The binder covers a surface of a short chain dehydrogenase from Pseudomonadota made up of an exposed β-strand edge and the helices and loops around it. The starting design is a 77-residue minibinder. Structures and binding effects alike are predictions from evaluating modelled interfaces, and none is measured.

Target sequence: MSATGILRAIKAVLPHMRQQRAGRIVNVSSVLGFLPAPYMALYAASKHAVEGLSESLDHEVRQFGIRVALVEPSFTKTNLDINAPQTVASIPDYSKELGIASKAVQNNVQKAPSPEGVVTTMVNAALGPWKMRHTPKGEASLLAKLRRFMPAGPVEKGLRKTFGLA

Starting design: SEEDEEWRKLFKKLLKRVIREFADKLFNIQIIAFEEEDDGDPLPVLLAIVDKKDKPYLFRFSPKSKKFEEIESPLLQ

Predicted starting complex, target first:
């Protein structure tokens, strides 16, 4: 089950923060934490777990002067596991679509902006006024709005088209 | 304050370096900001990096050295 490393890091510091009655925890999630993509199931599941863990924990620790926030980037050139979704790579039935989706991921990473926007967002999340979710300007912010306000059918179609699938 | 603004700039610069250096190995990043009581000044940041195997590493920002220095915690093991 993913995200155990995040929990261990939190457990290591949370007693100190409670004693100080102050602290901020910023967890880096992903747009895949609210918008799963084909052939990225395990990664998306891990980031959904980060979303749920973070929001629940924020409710629990705010009594101690501690807040938890999320940063939800989209593709960047440096911070995504670029290795193709390998979990189904050994299953021939998926090989055609996996090849198409992997190429789409590679193209999106190649076109992605540098990490400066993500870094700025992370710093603001850590040191600025609290809010639960921080999306960098651009694609991440757009996807967050689309996921929240657009009906599911068009979102599904757009996602499949982005990955080159029918 | 002026000291806070200078610290923010330094922190941003160092964070960019960490992200670029570890980008291909990272699964997750956490910023854990809290005050330490050693001298009453805020000491802002532990940085937790989680690799692809779900293994966490902790770094503490040292204002004197102006670097993130890896630390070990029994709680991470």
């Amino acid at each position: 089950m993913s995200a155990t490393g995040i929990l261990r890091a939190i457990k290591a510091v949370l007693p100190h923060m409670r004693q100080q009655r102050a602290g901020r925890i910023v967890n880096v999630s992903s747009v895949l934490g609210f918008l799963p993509a084909p052939y990225m199931a395990l990664y998306a599941a891990s980031k959904h777990a980060v979303e749920g863990l973070s929001e629940s924990l924020d409710h629990e620790v705010r009594q101690f002067g501690i807040r938890v926030a999320l940063v939800e980037p989209s593709f960047t050139k440096t911070n995504l596991d670029i290795n193709a979704p390998q979990t189904v790579a050994s299953i021939p039935d998926y090989s055609k679509e996996l090849g198409i989706a992997s190429k789409a991921v590679q193209n999106n990473v190649q076109k992605a902006p540098s990490p400066e926007g993500v870094v700025t967002t992370m710093v603001n999340a850590a040191l600025g006024p609290w809010k639960m979710r921080h999306t960098p300007k651009g694609e991440a912010s757009l996807l967050a709005k689309l996921r929240r306000f657009m009906p599911a059918g068009p979102v599904e179609k757009g996602l499949r088209k982005t990955f080159g699938l029918a | 304050s002026e000291e806070d603004e200078e610290w923010r700039k330094l922190f941003k610069k160092l964070l960019k370096r960490v992200i670029r250096e570890f980008a291909d190995k990272l699964f997750n990043i956490q910023i854990i900001a809290f005050e330490e009581e050693d001298d009453g000044d805020p000491l802002p940041v532990l940085l937790a990096i989680v690799d692809k195997k779900d293994k966490p590493y902790l770094f503490r920002f040292s204002p004197k050295s102006k670097k993130f220095e890896e630390i070990e915690s029994p709680l991470l093991q």

Binder residues Ile29, Ile31 and Ala33 pair backbone to backbone with target Val28, Val26 and Arg24. The binder's first helix lies against target Val119, Met122, Val123 and Leu127, while binder Ile32 meets target Ala9, Val13 and Met17. Each candidate is made from, and compared with, the best design so far, called the working design.

## Candidate 1: K55F and L58R

For the K55F and L58R variant, predicted affinity falls relative to the working design. Binder Lys55 only grazes target Arg8, and Leu58, Phe55 and Arg58 hold no lasting contact. Elsewhere, binder Phe27 leaves target Tyr43 and Ser46. The effect may be indirect, since contacts at the substituted sites do not explain it. Both substitutions are dropped.

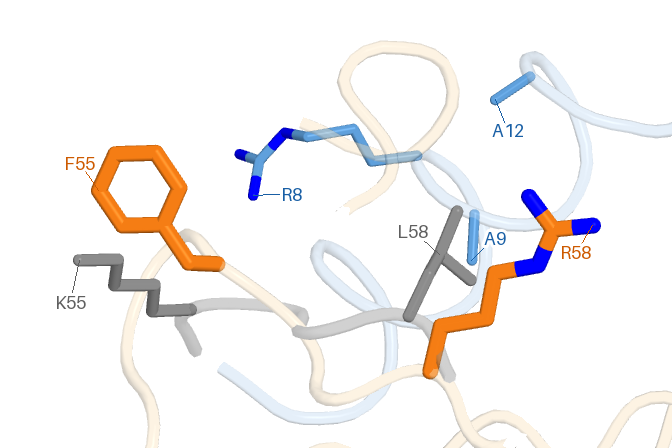
L58R and K55F near target Arg8, Ala9 and Ala12, with old side chains gray, new ones orange and target residues blue. The close-ups each come from a single predicted structure, whose polar contacts are dashed; the description keeps to bonds found in a majority of the models.

## Candidate 2: I31V

With I31V in place, the target is predicted to be engaged about as well as by the working design. The shorter valine loses contact with target Met122 but keeps the backbone pairing with target Val26. Both side chains are β-branched and suit a strand, which may matter more than reach. Ile31 stays.

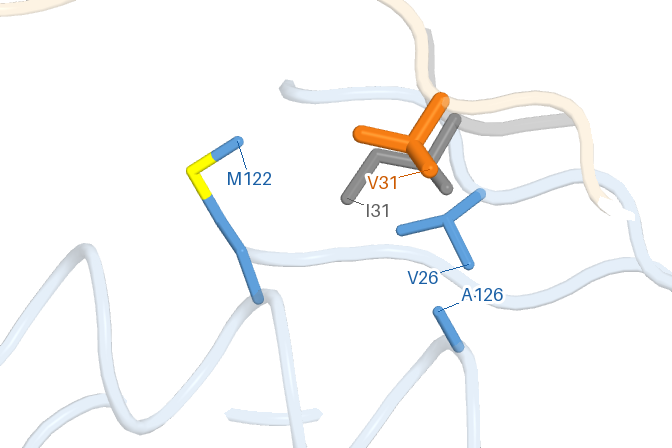
I31V with target Val26, Met122 and Ala126.

## Candidate 3: V50L

Incorporating V50L is expected to leave affinity essentially unaltered. Valine and leucine both rest on target Gly5, so the extra carbon finds no new partner. Binder Ile19, Ile29 and Gln30 shed some packing without evident cost. Val50 stays.

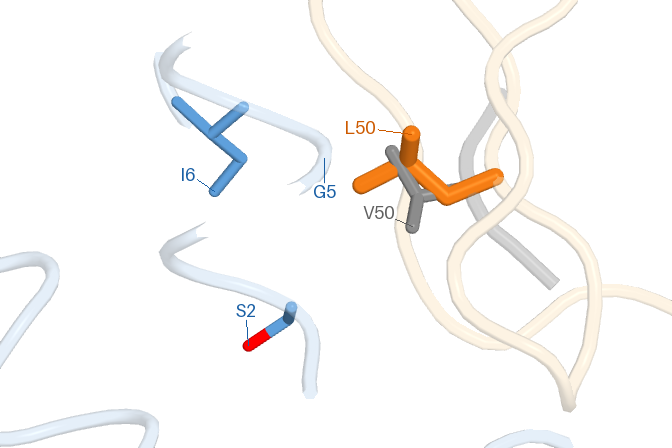
V50L with target Ser2, Gly5 and Ile6.

## Candidate 4: R20K and L76I

R20K with L76I roughly retains the working design's predicted affinity. Binder Arg20 brushes target Pro115, while lysine has no stable partner. Ile76 reproduces the leucine's packing on target Arg8 and Ala9 and its backbone hydrogen bond to that arginine. These conservative exchanges preserve charge and hydrophobicity, and neither is kept.

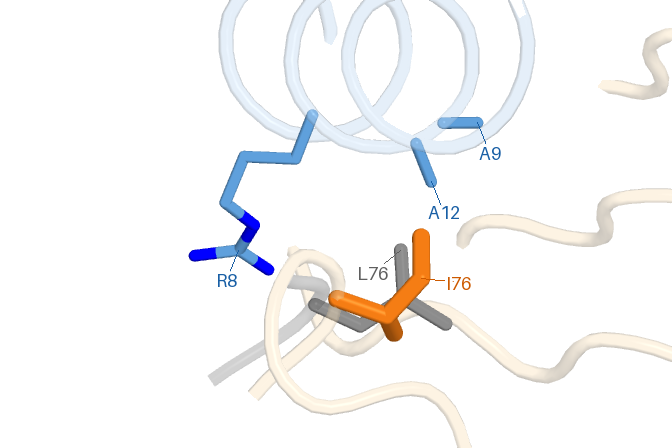
L76I with target Arg8, Ala9 and Ala12.

## Candidate 5: N28F and D54G

Once N28F and D54G are introduced, the modelled binder is neither appreciably tighter nor weaker. Binder Asn28 touches target Ile6, and phenylalanine reaches target Val50 as well. Glycine gives up the hydrogen bond from binder Asp54 to the backbone of target Gly5. A gain and a loss may cancel, or both may be small. The working design stands.

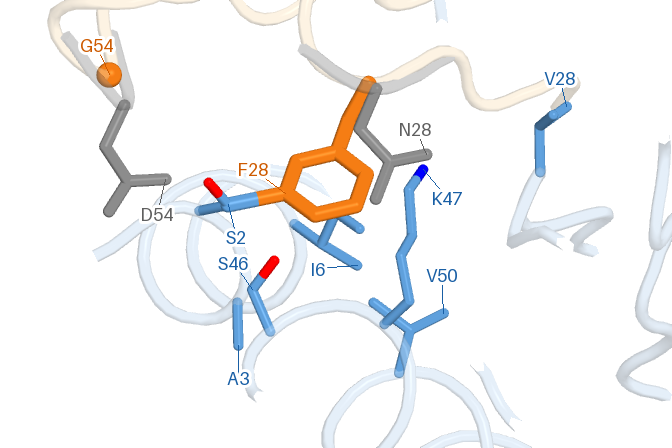
N28F and D54G with target Ser2, Ala3, Ile6, Val28, Ser46, Lys47 and Val50.

## Candidate 6: E35L and L58F

For the E35L and L58F variant, computed affinity stays about level. Binder position 35 trades a backbone hydrogen bond to target Gln20 for packing on target Gly23. Phe58 reaches target Ala9, which Leu58 does not. Hydrogen bonds from binder Lys12 and Leu76 disappear, perhaps offsetting the added nonpolar contact. Neither substitution carries forward.

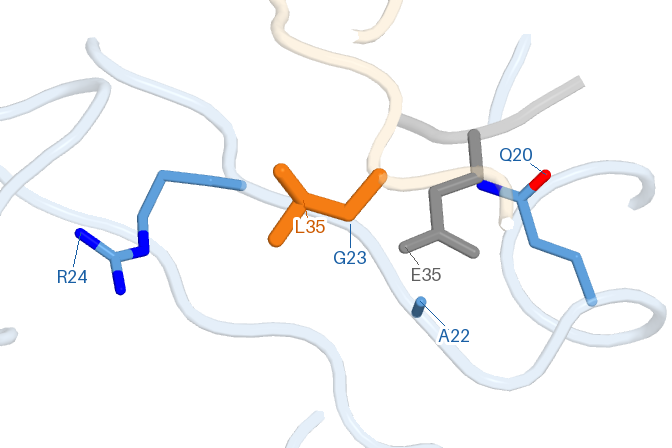
E35L with target Gln20, Ala22, Gly23 and Arg24.

## Candidate 7: K16Y and A33K

With K16Y and A33K in place, the target is predicted to be engaged better than by the working design. Binder Lys16 lies on target Glu116 and Val119, whereas tyrosine covers target Val119, Thr120 and Val123. Lys33 keeps the alanine's backbone pairing with target Arg24 and adds packing on that residue and target Leu127.

An aromatic ring and the hydrocarbon stem of a lysine can both cover nonpolar surface, so either could supply the gain. The pair enters the working design.

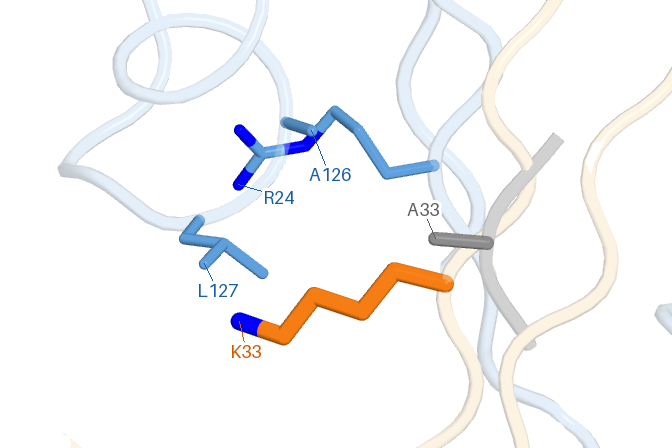
A33K with target Arg24, Ala126 and Leu127.

## Candidate 8: L15K and D54L

Incorporating L15K and D54L is predicted to reduce affinity sharply. In the working design, binder Leu15 sits against target Val123 and Leu127, and binder Asp54 hydrogen-bonds to target Ser2 and Arg8. The candidate cannot be placed reliably on the target, so its contacts are unknown.

Forcing a charge into the nonpolar helix interface is a plausible cause, especially as Asp54 was replaceable in candidate 5. Leucine at 54 could still contribute, and both substitutions are discarded.

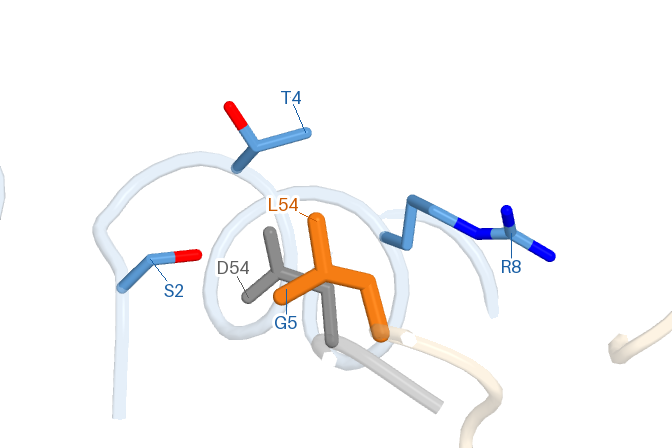
D54L with target Ser2, Thr4, Gly5 and Arg8.

## Candidate 9: R20H and L58E

Predicted affinity is largely retained with R20H and L58E. Binder Arg20 by now lies along target Pro115, Glu116 and Val119, forming a salt bridge with the glutamate, while histidine only skims the proline. Glu58 loses the leucine's faint contact with target Val13. The pose shifts and the binder helix finds other contacts, suggesting that the salt bridge is dispensable. The working design is unchanged.

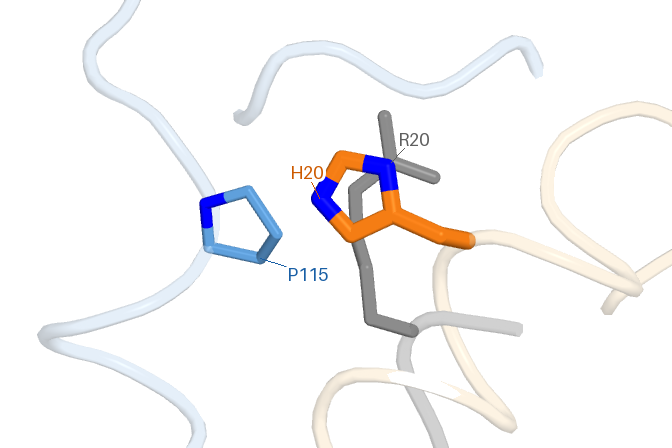
R20H near target Pro115, with the old binder laid onto the new pose.

## Candidate 10: I32V and K55L

Once I32V and K55L are introduced, the binder is expected to hold about as tightly as before. Val32 keeps target Val13 but loses the isoleucine's contact with target Met17, and Leu55 lacks the lysine's slight contact with target Arg8. Binder Lys33 loses its strand pairing while Glu35 gains a hydrogen bond to target His16, which may compensate. Neither substitution is adopted.

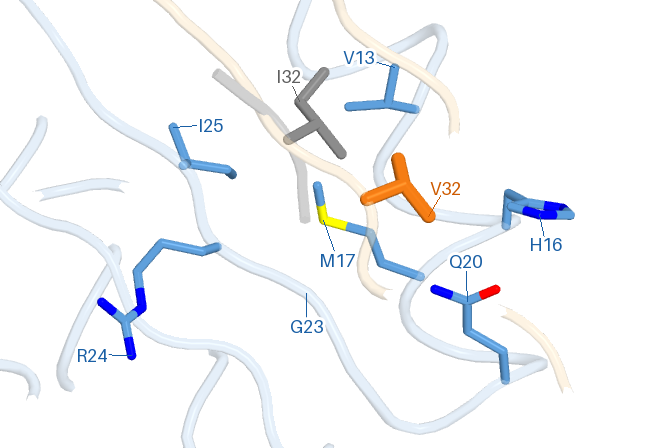
I32V with target Val13, His16, Met17, Gln20, Gly23, Arg24 and Ile25.

## Candidate 11: K25D and N28Q

For the K25D and N28Q variant, predicted affinity rises over the working design. Binder position 25 has no persistent contact with either charge. Asn28 at this point hardly reaches target Lys47, but glutamine hydrogen-bonds to it and to the backbone of target Val28, and packs on target Ser2 and Ile6.

One extra methylene plausibly brings the amide within range, although the charge reversal at 25 could also help. Both substitutions carry forward.

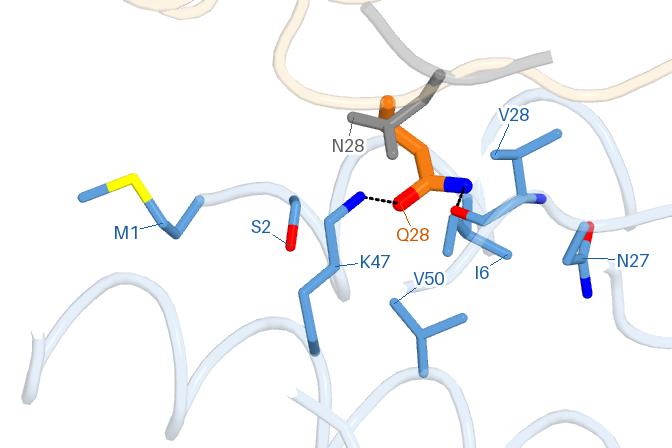
N28Q with target Met1, Ser2, Ile6, Asn27, Val28, Lys47 and Val50.

## Candidate 12: K12A

With K12A in place, the modelled binder engages the target better than the working design does. Binder Lys12 lies across target Val119, Thr120 and Val123, while alanine only lightly meets the two valines. Binder Arg8 gains a hydrogen bond to the backbone of target Leu127.

This lone substitution helps despite reducing contact at its own site. Alanine favors helices, and removing a bulky, charged side chain may let the helix settle against the nonpolar patch. Ala12 joins the working design.

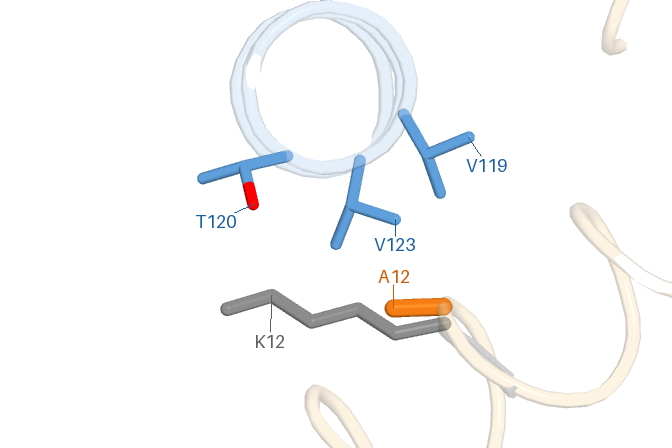
K12A with target Val119, Thr120 and Val123.

## Candidate 13: A23P and Q30F

Incorporating A23P and Q30F is expected to reduce affinity. Pro23 rests on target Thr78 and loses the alanine's backbone hydrogen bond to target Asn79. Binder Gln30 hydrogen-bonds to target Asn27 and the backbone of target Ile6, whereas phenylalanine packs among target Ala9, Ile10, Val13 and Ile25.

The pose shifts, and binder Leu26 and Phe27 lose packing. Either the bulky ring or the rigid proline may disturb the alignment. Both are dropped.

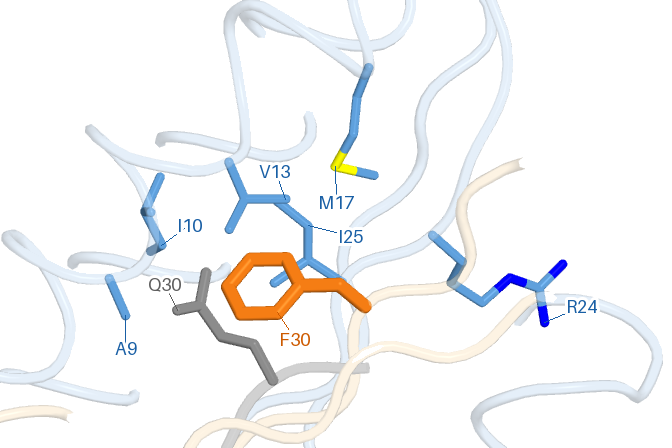
Q30F with target Ala9, Ile10, Val13, Met17, Arg24 and Ile25, with the old binder laid onto the new pose.

## Candidate 14: I31V

On the updated working design, I31V again roughly retains predicted affinity. Valine pairs with target Val26 and lets go of target Met122, as before. Binder Gln28 also loses its hydrogen bonds to target Val28 and Lys47, a caution against crediting those bonds alone for candidate 11. Ile31 remains.

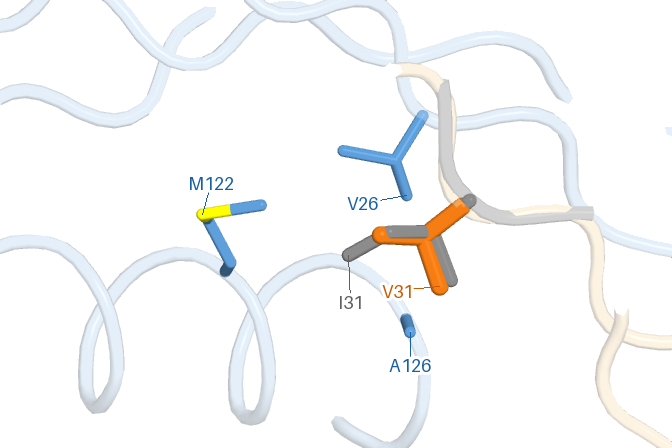
I31V with target Val26, Met122 and Ala126.

## Candidate 15: I19F and F27Q

Once I19F and F27Q are introduced, the design is predicted to be a weaker binder. Phe19 keeps the isoleucine's contacts with target Leu80 and Met122 and adds target Thr78 and Val119. Gln27 still touches target Ser2 and hydrogen-bonds to its backbone, but loses the phenylalanine's packing on target Tyr43 and backbone bond to target Lys47. Crowding at 19 or polarity at 27 could be responsible. Neither is kept.

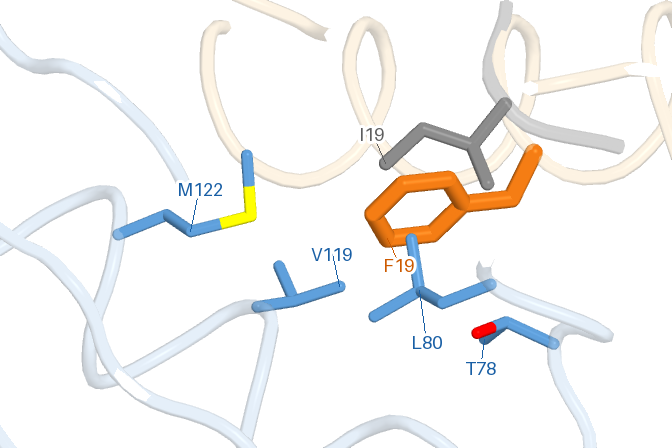
I19F with target Thr78, Leu80, Val119 and Met122.

## Candidate 16: F27I and I31V

For the F27I and I31V variant, computed affinity stays about level. Ile27 gives up the ring's contacts with target Ser2 and Tyr43 and only grazes target Lys47. Val31 again keeps its strand pairing without touching target Met122. An aromatic at 27 thus seems optional, and losing Tyr43 is unlikely by itself to explain candidate 15. The working design stands.

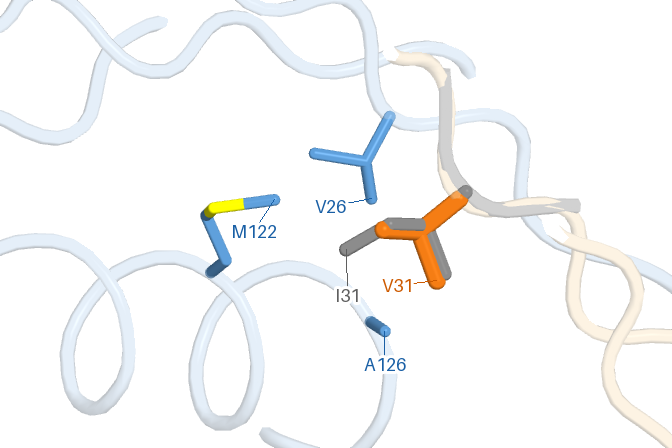
I31V with target Val26, Met122 and Ala126.

## The final design

The overall best is candidate 12, which carries K12A, K16Y, K25D, N28Q and A33K. It is predicted to bind far better than the starting design, with a confidently modelled interface.

Final design: SEEDEEWRKLFAKLLYRVIREFADDLFQIQIIKFEEEDDGDPLPVLLAIVDKKDKPYLFRFSPKSKKFEEIESPLLQ

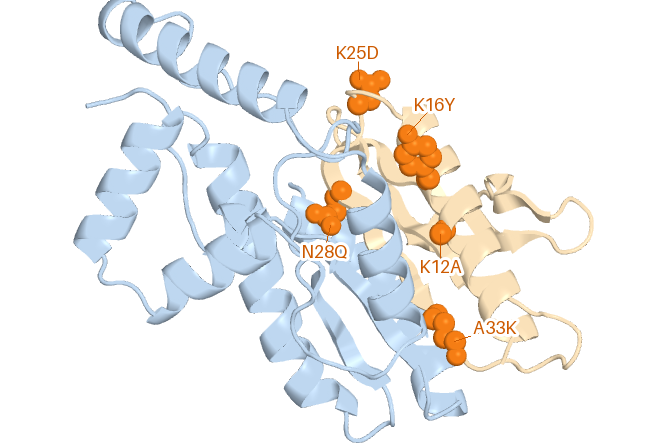
The whole final complex, with the target pale blue, the binder pale orange and side chains that differ from the start as orange spheres.

## What this target wants

The predictions favor a binder strand paired through positions 29, 31 and 33 with target Val28, Val26 and Arg24. Isoleucine or valine serves at 31, and apparently at 32, which faces target Val13. Glutamines at 28 and 30 suit polar partners around target Lys47 and Asn27, and a long side chain at 33 reaches target Leu127. Position 27 accepts phenylalanine or isoleucine.

On the binder helix, the predictions favor nonpolar Phe11, Leu15, Tyr16 and Ile19 over the patch spanning target Val119, Met122, Val123 and Leu127, with Arg8 hydrogen-bonding at its end. Alanine is preferred to lysine at 12, the only gain traced to a single substitution.

The changes to avoid are known only as pairs: above all a charge at 15 with leucine at 54, then proline at 23 with an aromatic at 30, an aromatic at 19 with glutamine at 27, and phenylalanine at 55 with arginine at 58. Extra contacts alone do not reliably raise predicted affinity on this surface.